The target is a universal stress protein, a UspA-like protein from Halovivax.

Target sequence: MYDAILAATDGSDGAAAALEHAIALGETTGATVHVVTVVESTDNPMKFGTAEVDELNRAAEEIVDEIVDAYDGEGVDITGDVRRGRPSEALRAYAEEADVDLIVVGERGAGGVAGALLGSTADRLSRTATVPVTVVPVEAE

Starting nanobody, numbered sequentially along the chain: QVQLVESGGGLVQVGGSLRLSCVVSGSVRRVISLGWYRQAPGKRREMVADITRSGFLIYAGSVKGRFTISRDNAKKTSYLQMNNVKPEDTGVYYCRLWALLIYWGQGTQVTVSS

The two are predicted to dock like this:
């Protein structure tokens, strides 16, 4: 069914739901789950400087490592990576590099009006990806 | 049932200090992080500070050096020590737990006055 599943995460409610869904599929199918976080560049990279990007990258790596550790040894083969750039482009490139069969993303971000950013990534991936894209809705509490 | 209950919010003068607490109740598995977010009126909710299960500390640039996050794992409690507060620190502060899913507290108001 699936051999490699890409789960995109930014630590939002939607990304957490997407990750849980991808893990369940990996447990069921035996697929490797690739947890990928993209540290997004701004339109003006000079505004943030190299040091701020390095801090964001390190924090992303620590979060990805915590996710991998949380699921390691639990019946799923899981790996993590951090990429830089535009989220949809970086995720698509990763999927090609790793022969990913399925991309799983969340519907929206961390609760509120800001969710449009994650939604725009899902929209762009669905238009440009060469593999299936699953968009996981945010569940109500 | 996982529940997060914040306490310690209130009115504080510019330059003052305030300590927020968040108690996690219920059974949680696969904890990734426990931290604090805030939302000012008309603004998006933003990360303030986070601490991963392994102890890695993450701070927003705007609070680094002024706020300190800590935890007591035995009490399932997170603390946010807010020092040298500024008017821009005003907002509703939410505890956030990432454990399989993300759980939010109901929030506690912090108001910084001149």
């Amino acid at each position: 069914m699936y051999d490699a599943i890409l789960a995109a995460t930014d630590g939002s409610d939607g990304a957490a739901a997407a990750l849980e869904h991808a893990i369940a599929l990996g447990e069921t199918t035996g697929a490797t789950v690739h947890v990928v976080t993209v540290v997004e560049s701004t339109d003006n990279p000079m505004k943030f400087g190299t040091a701020e990007v390095d801090e964001l990258n390190r924090a992303a790596e620590e979060i990805v490592d915590e996710i991998v550790d949380a699921y390691d040894g639990e019946g799923v083969d899981i790996t993590g990576d951090v990429r830089r750039g535009r989220p949809s482009e970086a995720l698509r490139a990763y999927a090609e590099e790793a022969d990913v069969d399925l991309i799983v993303v969340g519907e929206r971000g961390a609760g509120g009006v800001a969710g449009a950013l994650l939604g725009s990534t899902a929209d762009r991936l669905s238009r440009t990806a060469t593999v299936p894209v699953t968009v996981v809705p945010v569940e109500a509490e | 049932q996982v529940q997060l209950v914040e306490s310690g919010g209130g009115l504080v003068q510019v330059g003052g200090s305030l300590r927020l607490s968040c108690v996690v109740s219920g059974s949680v598995r696969r904890v990734i992080s426990l931290g604090w977010y805030r939302q000012a009126p008309g603004k998006r909710r933003e990360m303030v500070a986070d601490i991963t299960r392994s102890g890695f500390l993450i701070y927003a640039g705007s609070v680094k050096g002024r706020f300190t996050i800590s935890r007591d794992n035995a009490k399932k409690t997170s603390y946010l020590q807010m020092n040298n507060v500024k008017p821009e620190d005003t907002g509703v502060y939410y505890c956030r737990l990432w454990a399989l899913l993300i759980y939010w507290g109901q929030g506690t108001q912090v108001t910084v006055s001149s």

Every structure and outcome below comes from computational prediction, with nothing measured at the bench.

## Candidate 1: position 58

With Ile58Trp in the binder's CDR2, predicted affinity falls. Isoleucine packs against target Ala59 and Ile63, whereas tryptophan keeps Ala59 but trades Ile63 for Val113. Binder Arg30 also loses its packing on target Tyr71. The indole may be too bulky to settle against the helix, and the starting sequence remains the working design.

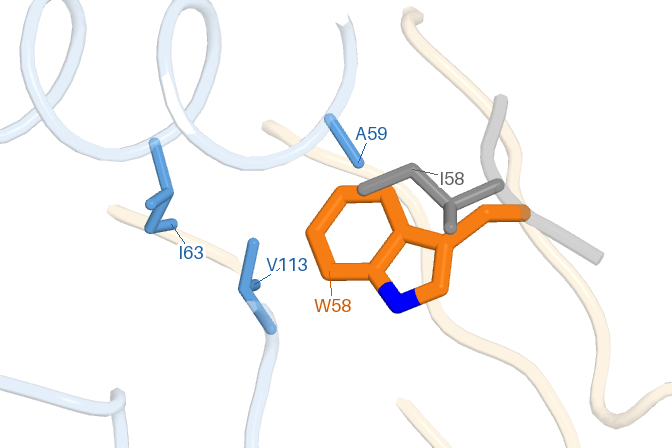
Ile58Trp near Ala59, Ile63 and Val113, with the old side chain gray, the new one orange and target residues blue. Only one of the repeated predictions is pictured each time, with dashes for its possible hydrogen bonds; some don't hold up in repeat predictions, and the text doesn't count them.

## Candidate 2: all three CDRs

Arg30Asn/Phe56Tyr/Leu101Ser/Ile102Val is predicted to stabilize the complex and becomes the working design. In CDR1, Asn30 gives up arginine's salt bridge to target Glu74 and packing on Tyr71, but hydrogen-bonds to the backbone of Ala70. In CDR2, Tyr56 covers target Arg58, Ala59 and Glu62 as phenylalanine did.

In CDR3, Ser101 hydrogen-bonds to target Glu20, which leucine only grazed, while the smaller Val102 draws back from target Asp13 and Ala16. Binder Arg96 gains a salt bridge to that aspartate. Better polar pairing is a plausible explanation, though no single mutation can be credited.

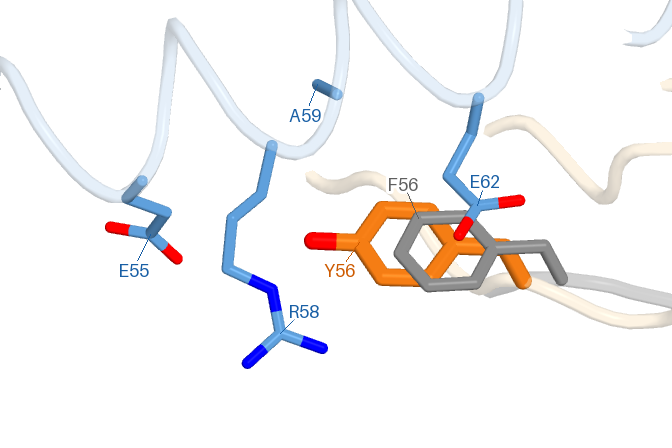
Phe56Tyr beside target Glu55, Arg58, Ala59 and Glu62.

## Candidate 3: position 101

Ser101Arg leaves predicted affinity essentially unchanged. The hydrogen bond to target Glu20 becomes a salt bridge, while binder Ile32 and Arg53 lose packing on target Glu66, and binder Tyr56 on target Arg58. An exposed charge pair may offer little more than a hydrogen bond, since both charges must shed water. The working design keeps serine.

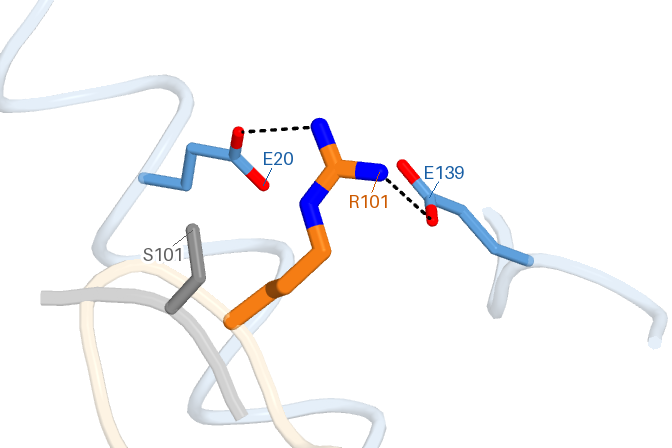
Ser101Arg with target Glu20 and Glu139.

## Candidate 4: position 52

The CDR2 mutation Thr52Met ranks worse and is dropped. Threonine rests on target Glu66; methionine also reaches Glu62 and Ile63, and binder Ser54 gains a hydrogen bond to Glu62. These added contacts do not explain the decline, although immobilizing a long, flexible side chain may cost more than it returns.

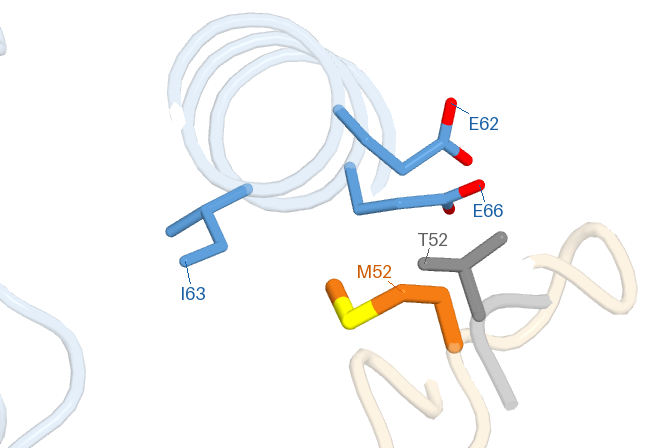
Thr52Met alongside target Glu62, Ile63 and Glu66.

## Candidate 5: position 32

Ile32Lys, in CDR1, is expected to reduce affinity sharply. The working design's isoleucine packs against target Glu66, Ile67 and Ala70, but the lysine variant yields no reliable model of the complex. Despite the nearby glutamate, this patch is largely nonpolar and probably cannot accommodate a buried charge. Ile32 stays.

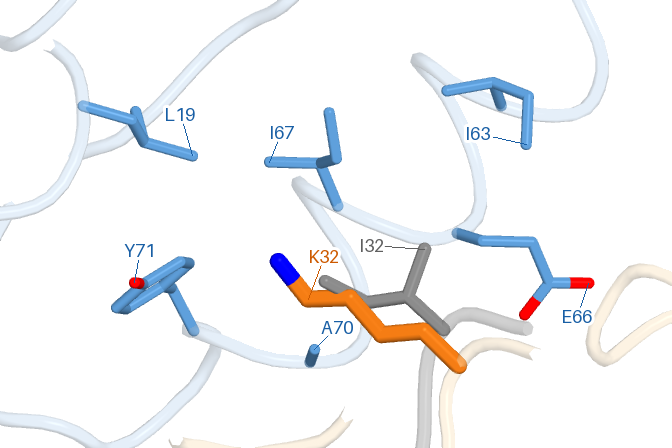
Ile32Lys overlaid on the working design's pose, near target Glu66, Ile67, Ala70 and Tyr71.

## Candidate 6: positions 30, 96 and 102

Predicted affinity falls with Asn30Gly/Arg96Gly/Val102Ile, so the working design stands. Gly30 lacks asparagine's hydrogen bond to target Ala70. Gly96 loses both the hydrogen bond to the backbone of target Gly11 and the salt bridge to Asp13, and the binder's framework residue Trp104 also releases Asp13. Ile102 restores packing on target Asp13 and Ala16, apparently too little to offset the polar losses.

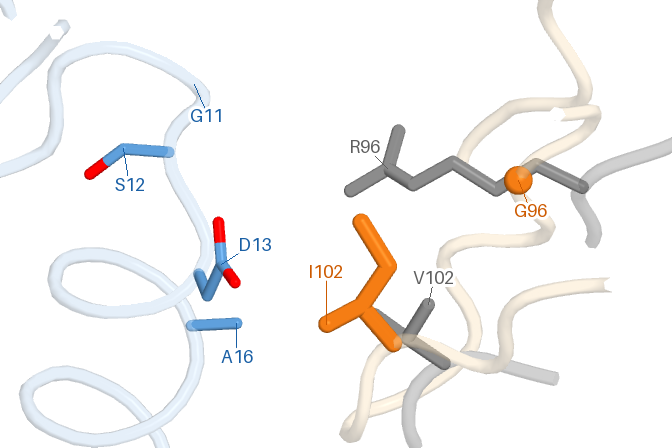
Val102Ile and Arg96Gly near target Gly11, Ser12, Asp13 and Ala16.

## Candidate 7: positions 30, 53, 56 and 100

Asn30Phe/Arg53Ser/Tyr56Leu/Leu100Phe ranks far worse and is discarded. No dependable pose emerges, so only the old contacts are known. These include Asn30's hydrogen bond to target Ala70, Arg53's salt bridges to target Glu66 and Asp69, and Tyr56's packing around target Ala59. Leu100 lies on target Ala70 and Tyr71, where new rings from positions 30 and 100 might crowd each other, but the cause is unresolved.

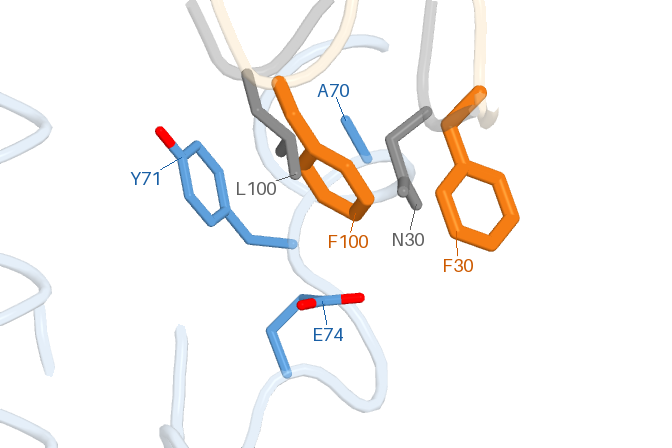
Leu100Phe and Asn30Phe overlaid on the working design's pose, beside target Ala70, Tyr71 and Glu74.

## Candidate 8: positions 53, 96 and 98

Arg53Lys/Arg96Lys/Trp98Val is predicted to destabilize the complex severely and is not kept. The nanobody cannot be placed with confidence. The lysines preserve charge but lack arginine's broad hydrogen-bonding group, and valine is much too small to span target Gly11, Ala16 and Ile67 as Trp98 does. Losing that ring is a reasonable suspect, though this candidate does not isolate it.

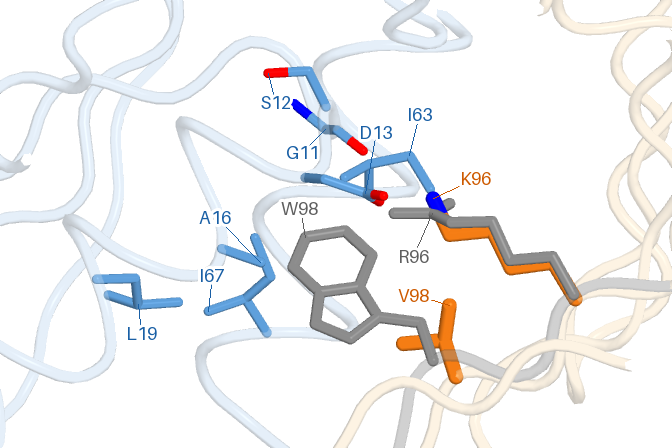
Trp98Val and Arg96Lys overlaid on the working design's pose, near target Gly11, Asp13, Ala16 and Ile67.

## Candidate 9: CDR2 and position 101

For Arg53Glu/Tyr56Phe/Ile58Val/Ser101Ala, predicted affinity falls steeply. Glu53 replaces salt bridges to target Glu66 and Asp69 with a likely repulsive charge, while Phe56 retains tyrosine's packing. The shorter Val58 loses hold of target Ala59, Ile63 and Val113, and Ala101 cannot hydrogen-bond to target Glu20. Several losses may add together, and none of these mutations is carried forward.

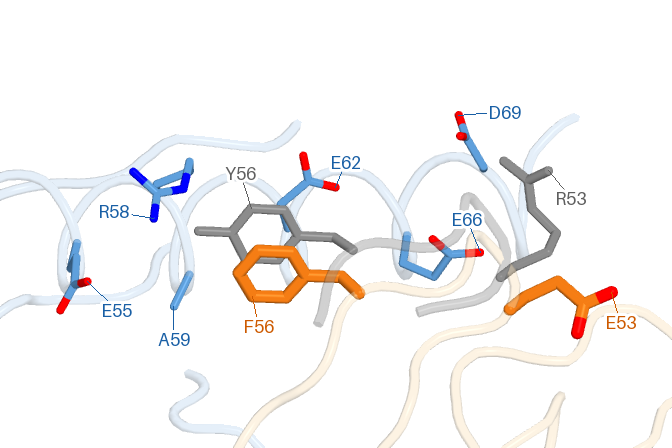
Tyr56Phe and Arg53Glu with target Arg58, Ala59, Glu62, Glu66 and Asp69.

## Candidate 10: position 53

Arg53Asn ranks about level with the working design, which keeps its arginine. Asparagine only brushes target Glu66, giving up the salt bridges to Glu66 and Asp69, and binder Ile58 slips off target Val113. Those salt bridges therefore seem dispensable, and their loss alone is unlikely to explain the earlier candidates mutated here.

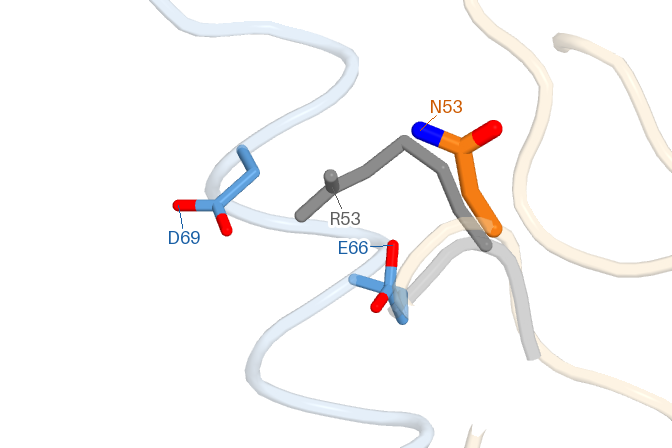
Arg53Asn opposite target Glu66 and Asp69.

## Candidate 11: position 30 and CDR2

A large reduction in affinity is expected from Asn30Gly/Arg53His/Tyr56Gly/Ile58Leu, which is set aside. Gly30 and His53 keep only glancing contact with target Ala70 and Glu66, respectively. Gly56 exchanges the ring's packing for a backbone hydrogen bond to target Glu62, which binder Thr52 now also engages. Leu58 keeps target Ala59 and Val113 but misses Ile63. The new hydrogen bonds apparently cannot make up for what is lost along the helix.

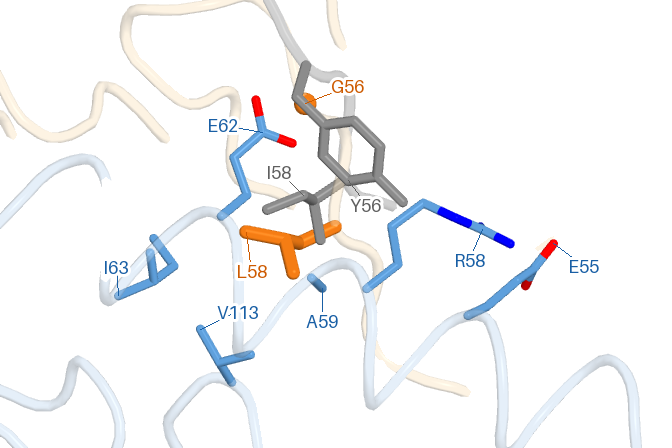
Ile58Leu and Tyr56Gly near target Arg58, Ala59, Glu62, Ile63 and Val113.

## Candidate 12: positions 30, 50 and 53

Asn30Arg/Asp50Tyr/Arg53Ser ranks much worse, leaving the working design as it is. Arg30 moves its backbone hydrogen bonding from target Ala70 to Asp69 and Asp72, and Ser53 hydrogen-bonds to target Glu66 in place of the salt bridges. Tyr50, in CDR2, makes only marginal contact, much like the aspartate before it. Farther away, binder Ser101 and Trp104 lose their hydrogen bonds to target Glu20 and Asp13, suggesting a shift in how the nanobody sits.

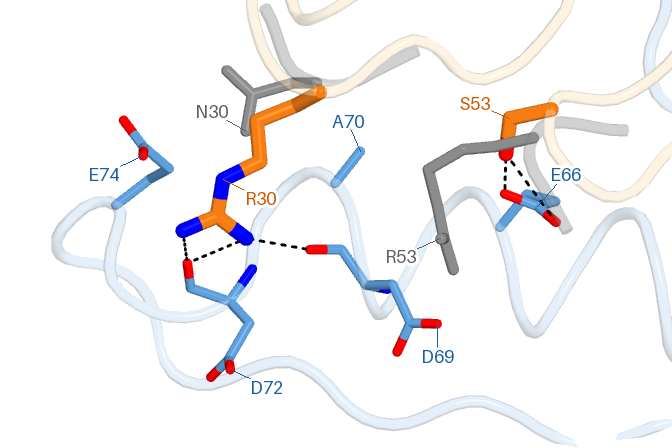
Asn30Arg and Arg53Ser near target Glu66, Asp69, Ala70 and Asp72.

## Candidate 13: position 100

With Leu100Arg in CDR3, predicted affinity rises, and this candidate becomes the working design. Leucine packs on target Ala70 and Tyr71. Arginine keeps Tyr71, adds packing on Glu20 and forms a salt bridge with Glu27. Its hydrocarbon stem probably does much of leucine's job while its charged tip reaches an acidic patch. Binder Asn30 shifts its packing from target Ala70 to Tyr71, and the gain survives some lost packing by binder Ile32 and Tyr56.

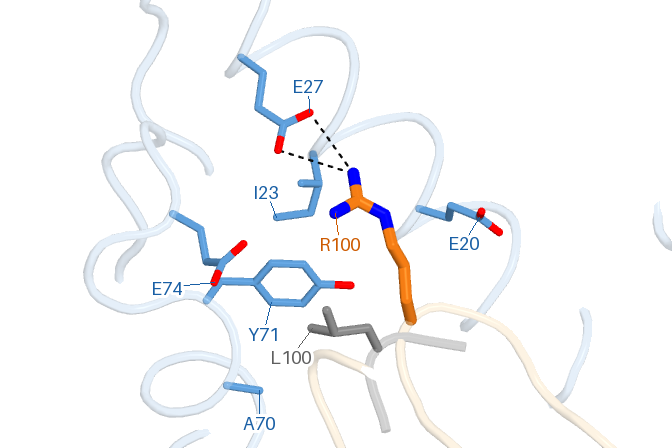
Leu100Arg among target Glu20, Ile23, Glu27, Ala70 and Tyr71.

## Candidate 14: position 101 revisited

Next to Arg100, Ser101Arg makes no appreciable difference to predicted affinity. A salt bridge again replaces the hydrogen bond to target Glu20, this time with no other contacts lost. Either polar partner seems sufficient for this glutamate, and serine is retained.

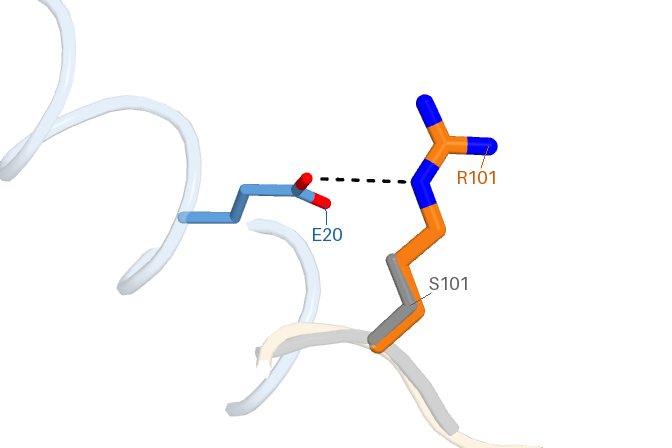
Ser101Arg facing target Glu20.

## Candidate 15: positions 30, 96 and 100

Asn30Tyr/Arg96Lys/Arg100Ser is predicted to destabilize the complex and is not adopted. Tyr30 packs on target Ala70 without asparagine's hydrogen bond. Lys96 still bonds to the backbone of target Gly11 but loses the Asp13 salt bridge, and Ser100 is too short to reach target Glu27. Binder Ser101 also releases target Glu20. Weaker pairing with these acidic residues probably outweighs a new hydrogen bond from binder Thr52 to target Glu66.

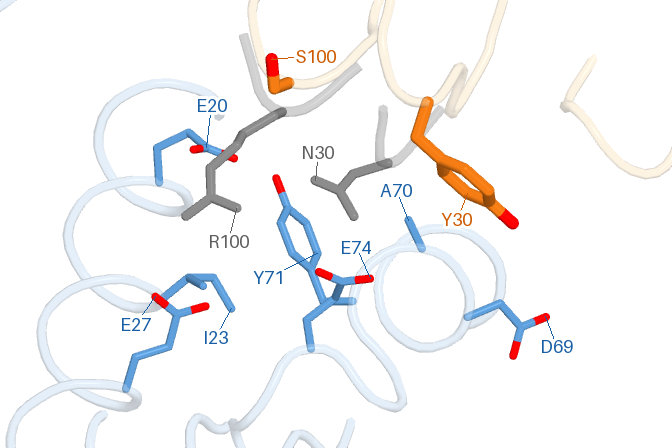
Arg100Ser and Asn30Tyr near target Glu20, Glu27, Ala70 and Tyr71.

## Candidate 16: position 98

Trp98Leu alone makes predicted affinity fall sharply. The CDR3 tryptophan packs against target Gly11, Ala16, Ile63 and Ile67, whereas leucine merely skims Ala16. The hydrogen bond from binder Ser101 to target Glu20 disappears too. Hydrophobicity without enough size appears inadequate here, consistent with the earlier candidate containing Val98. The working design keeps tryptophan.

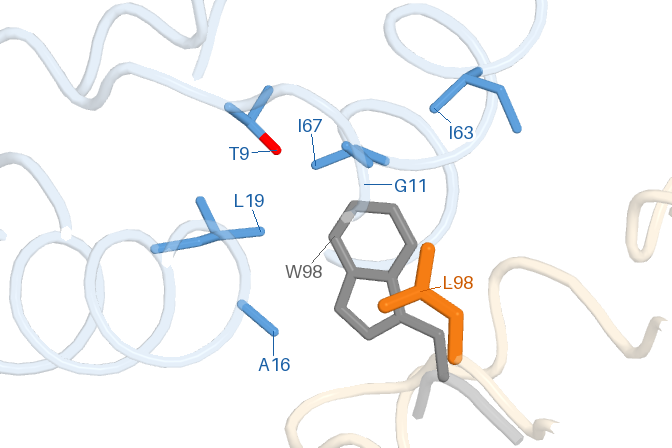
Trp98Leu among target Gly11, Ala16, Leu19, Ile63 and Ile67.

## Candidate 17: CDR2

Thr52Asp/Arg53Lys/Tyr56Ser/Ile58Val ranks far below the working design and is dropped. With no trustworthy pose, its effects must be inferred from the old contacts. Asp52 would put a negative charge where threonine meets target Glu66, while Lys53 preserves the positive one. Ser56 and Val58 would shrink the side chains covering target Ala59, Glu62 and Ile63. Repulsion and lost packing could both contribute.

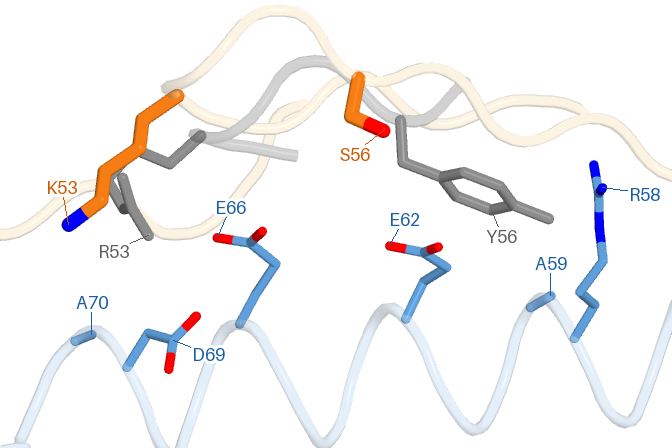
Arg53Lys and Tyr56Ser overlaid on the working design's pose, near target Ala59, Glu62, Glu66 and Asp69.

## Candidate 18: positions 31, 34 and 99

Val31Ile/Leu34Val/Ala99Gly is expected to enhance affinity and becomes the working design. In CDR1, Ile31 grazes target Ala70 as valine did, and position 34 has no stable target contact before or after. In CDR3, Gly99 gains only a faint contact with target Tyr71, while binder Arg53 loses its salt bridge to target Glu66. The contacts do not account for the gain, which may come from subtle changes in loop shape.

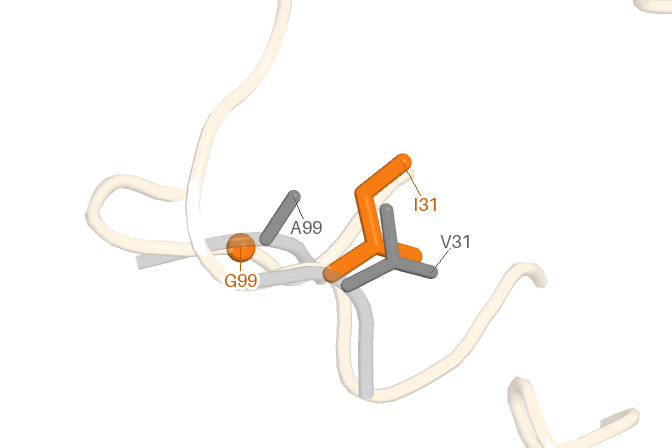
Val31Ile and Ala99Gly, with no target residue near enough to be drawn.

## The final design

Candidate 18, which also carries the mutations of candidates 2 and 13, is the best overall. It ranks far better than the starting nanobody, and its interface is modelled with confidence.

Final sequence: QVQLVESGGGLVQVGGSLRLSCVVSGSVRNIISVGWYRQAPGKRREMVADITRSGYLIYAGSVKGRFTISRDNAKKTSYLQMNNVKPEDTGVYYCRLWGRSVYWGQGTQVTVSS

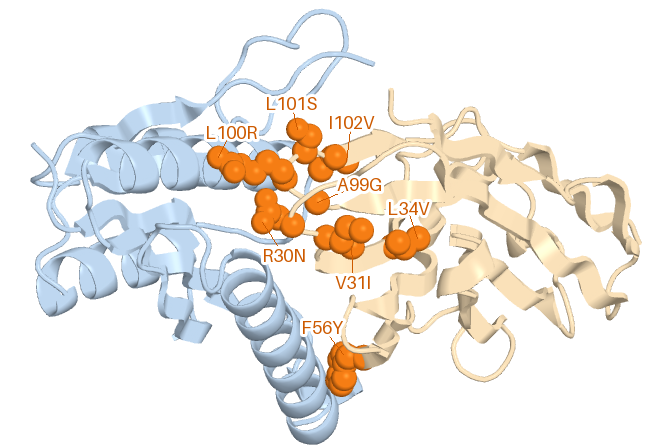
The final complex, with the target pale blue, the binder pale orange and side chains that differ from the start as orange spheres.

## What the target wants from a binder

The predictions favor a nonpolar center bordered by polar partners for the target's acidic residues. Binder Trp98 supplies a large ring spanning target Gly11, Ala16, Ile63 and Ile67, while binder Ile32 and Ile58 cover target Ile67 and Ile63, respectively. Compact Thr52 suits the space beside target Glu66. An aromatic residue at binder position 56 also seems useful, though it is never varied alone.

At the border, the best-supported gain is binder Arg100, which packs on target Tyr71 and pairs with Glu27. The favored design also uses binder Arg96 and Trp104 to hold target Asp13, binder Asn30 and Ser54 to hydrogen-bond to target Ala70 and Glu66, and a polar residue at position 101 to meet target Glu20.

The predictions argue against shrinking binder Trp98, charging position 32, or enlarging positions 52 and 58 to methionine and tryptophan. Acidic residues facing target Glu66 also look unfavorable, though they appear only in combinations. Positive charge helps selectively: it improves the ranking at binder position 100, adds nothing evident at 101 and appears dispensable at 53.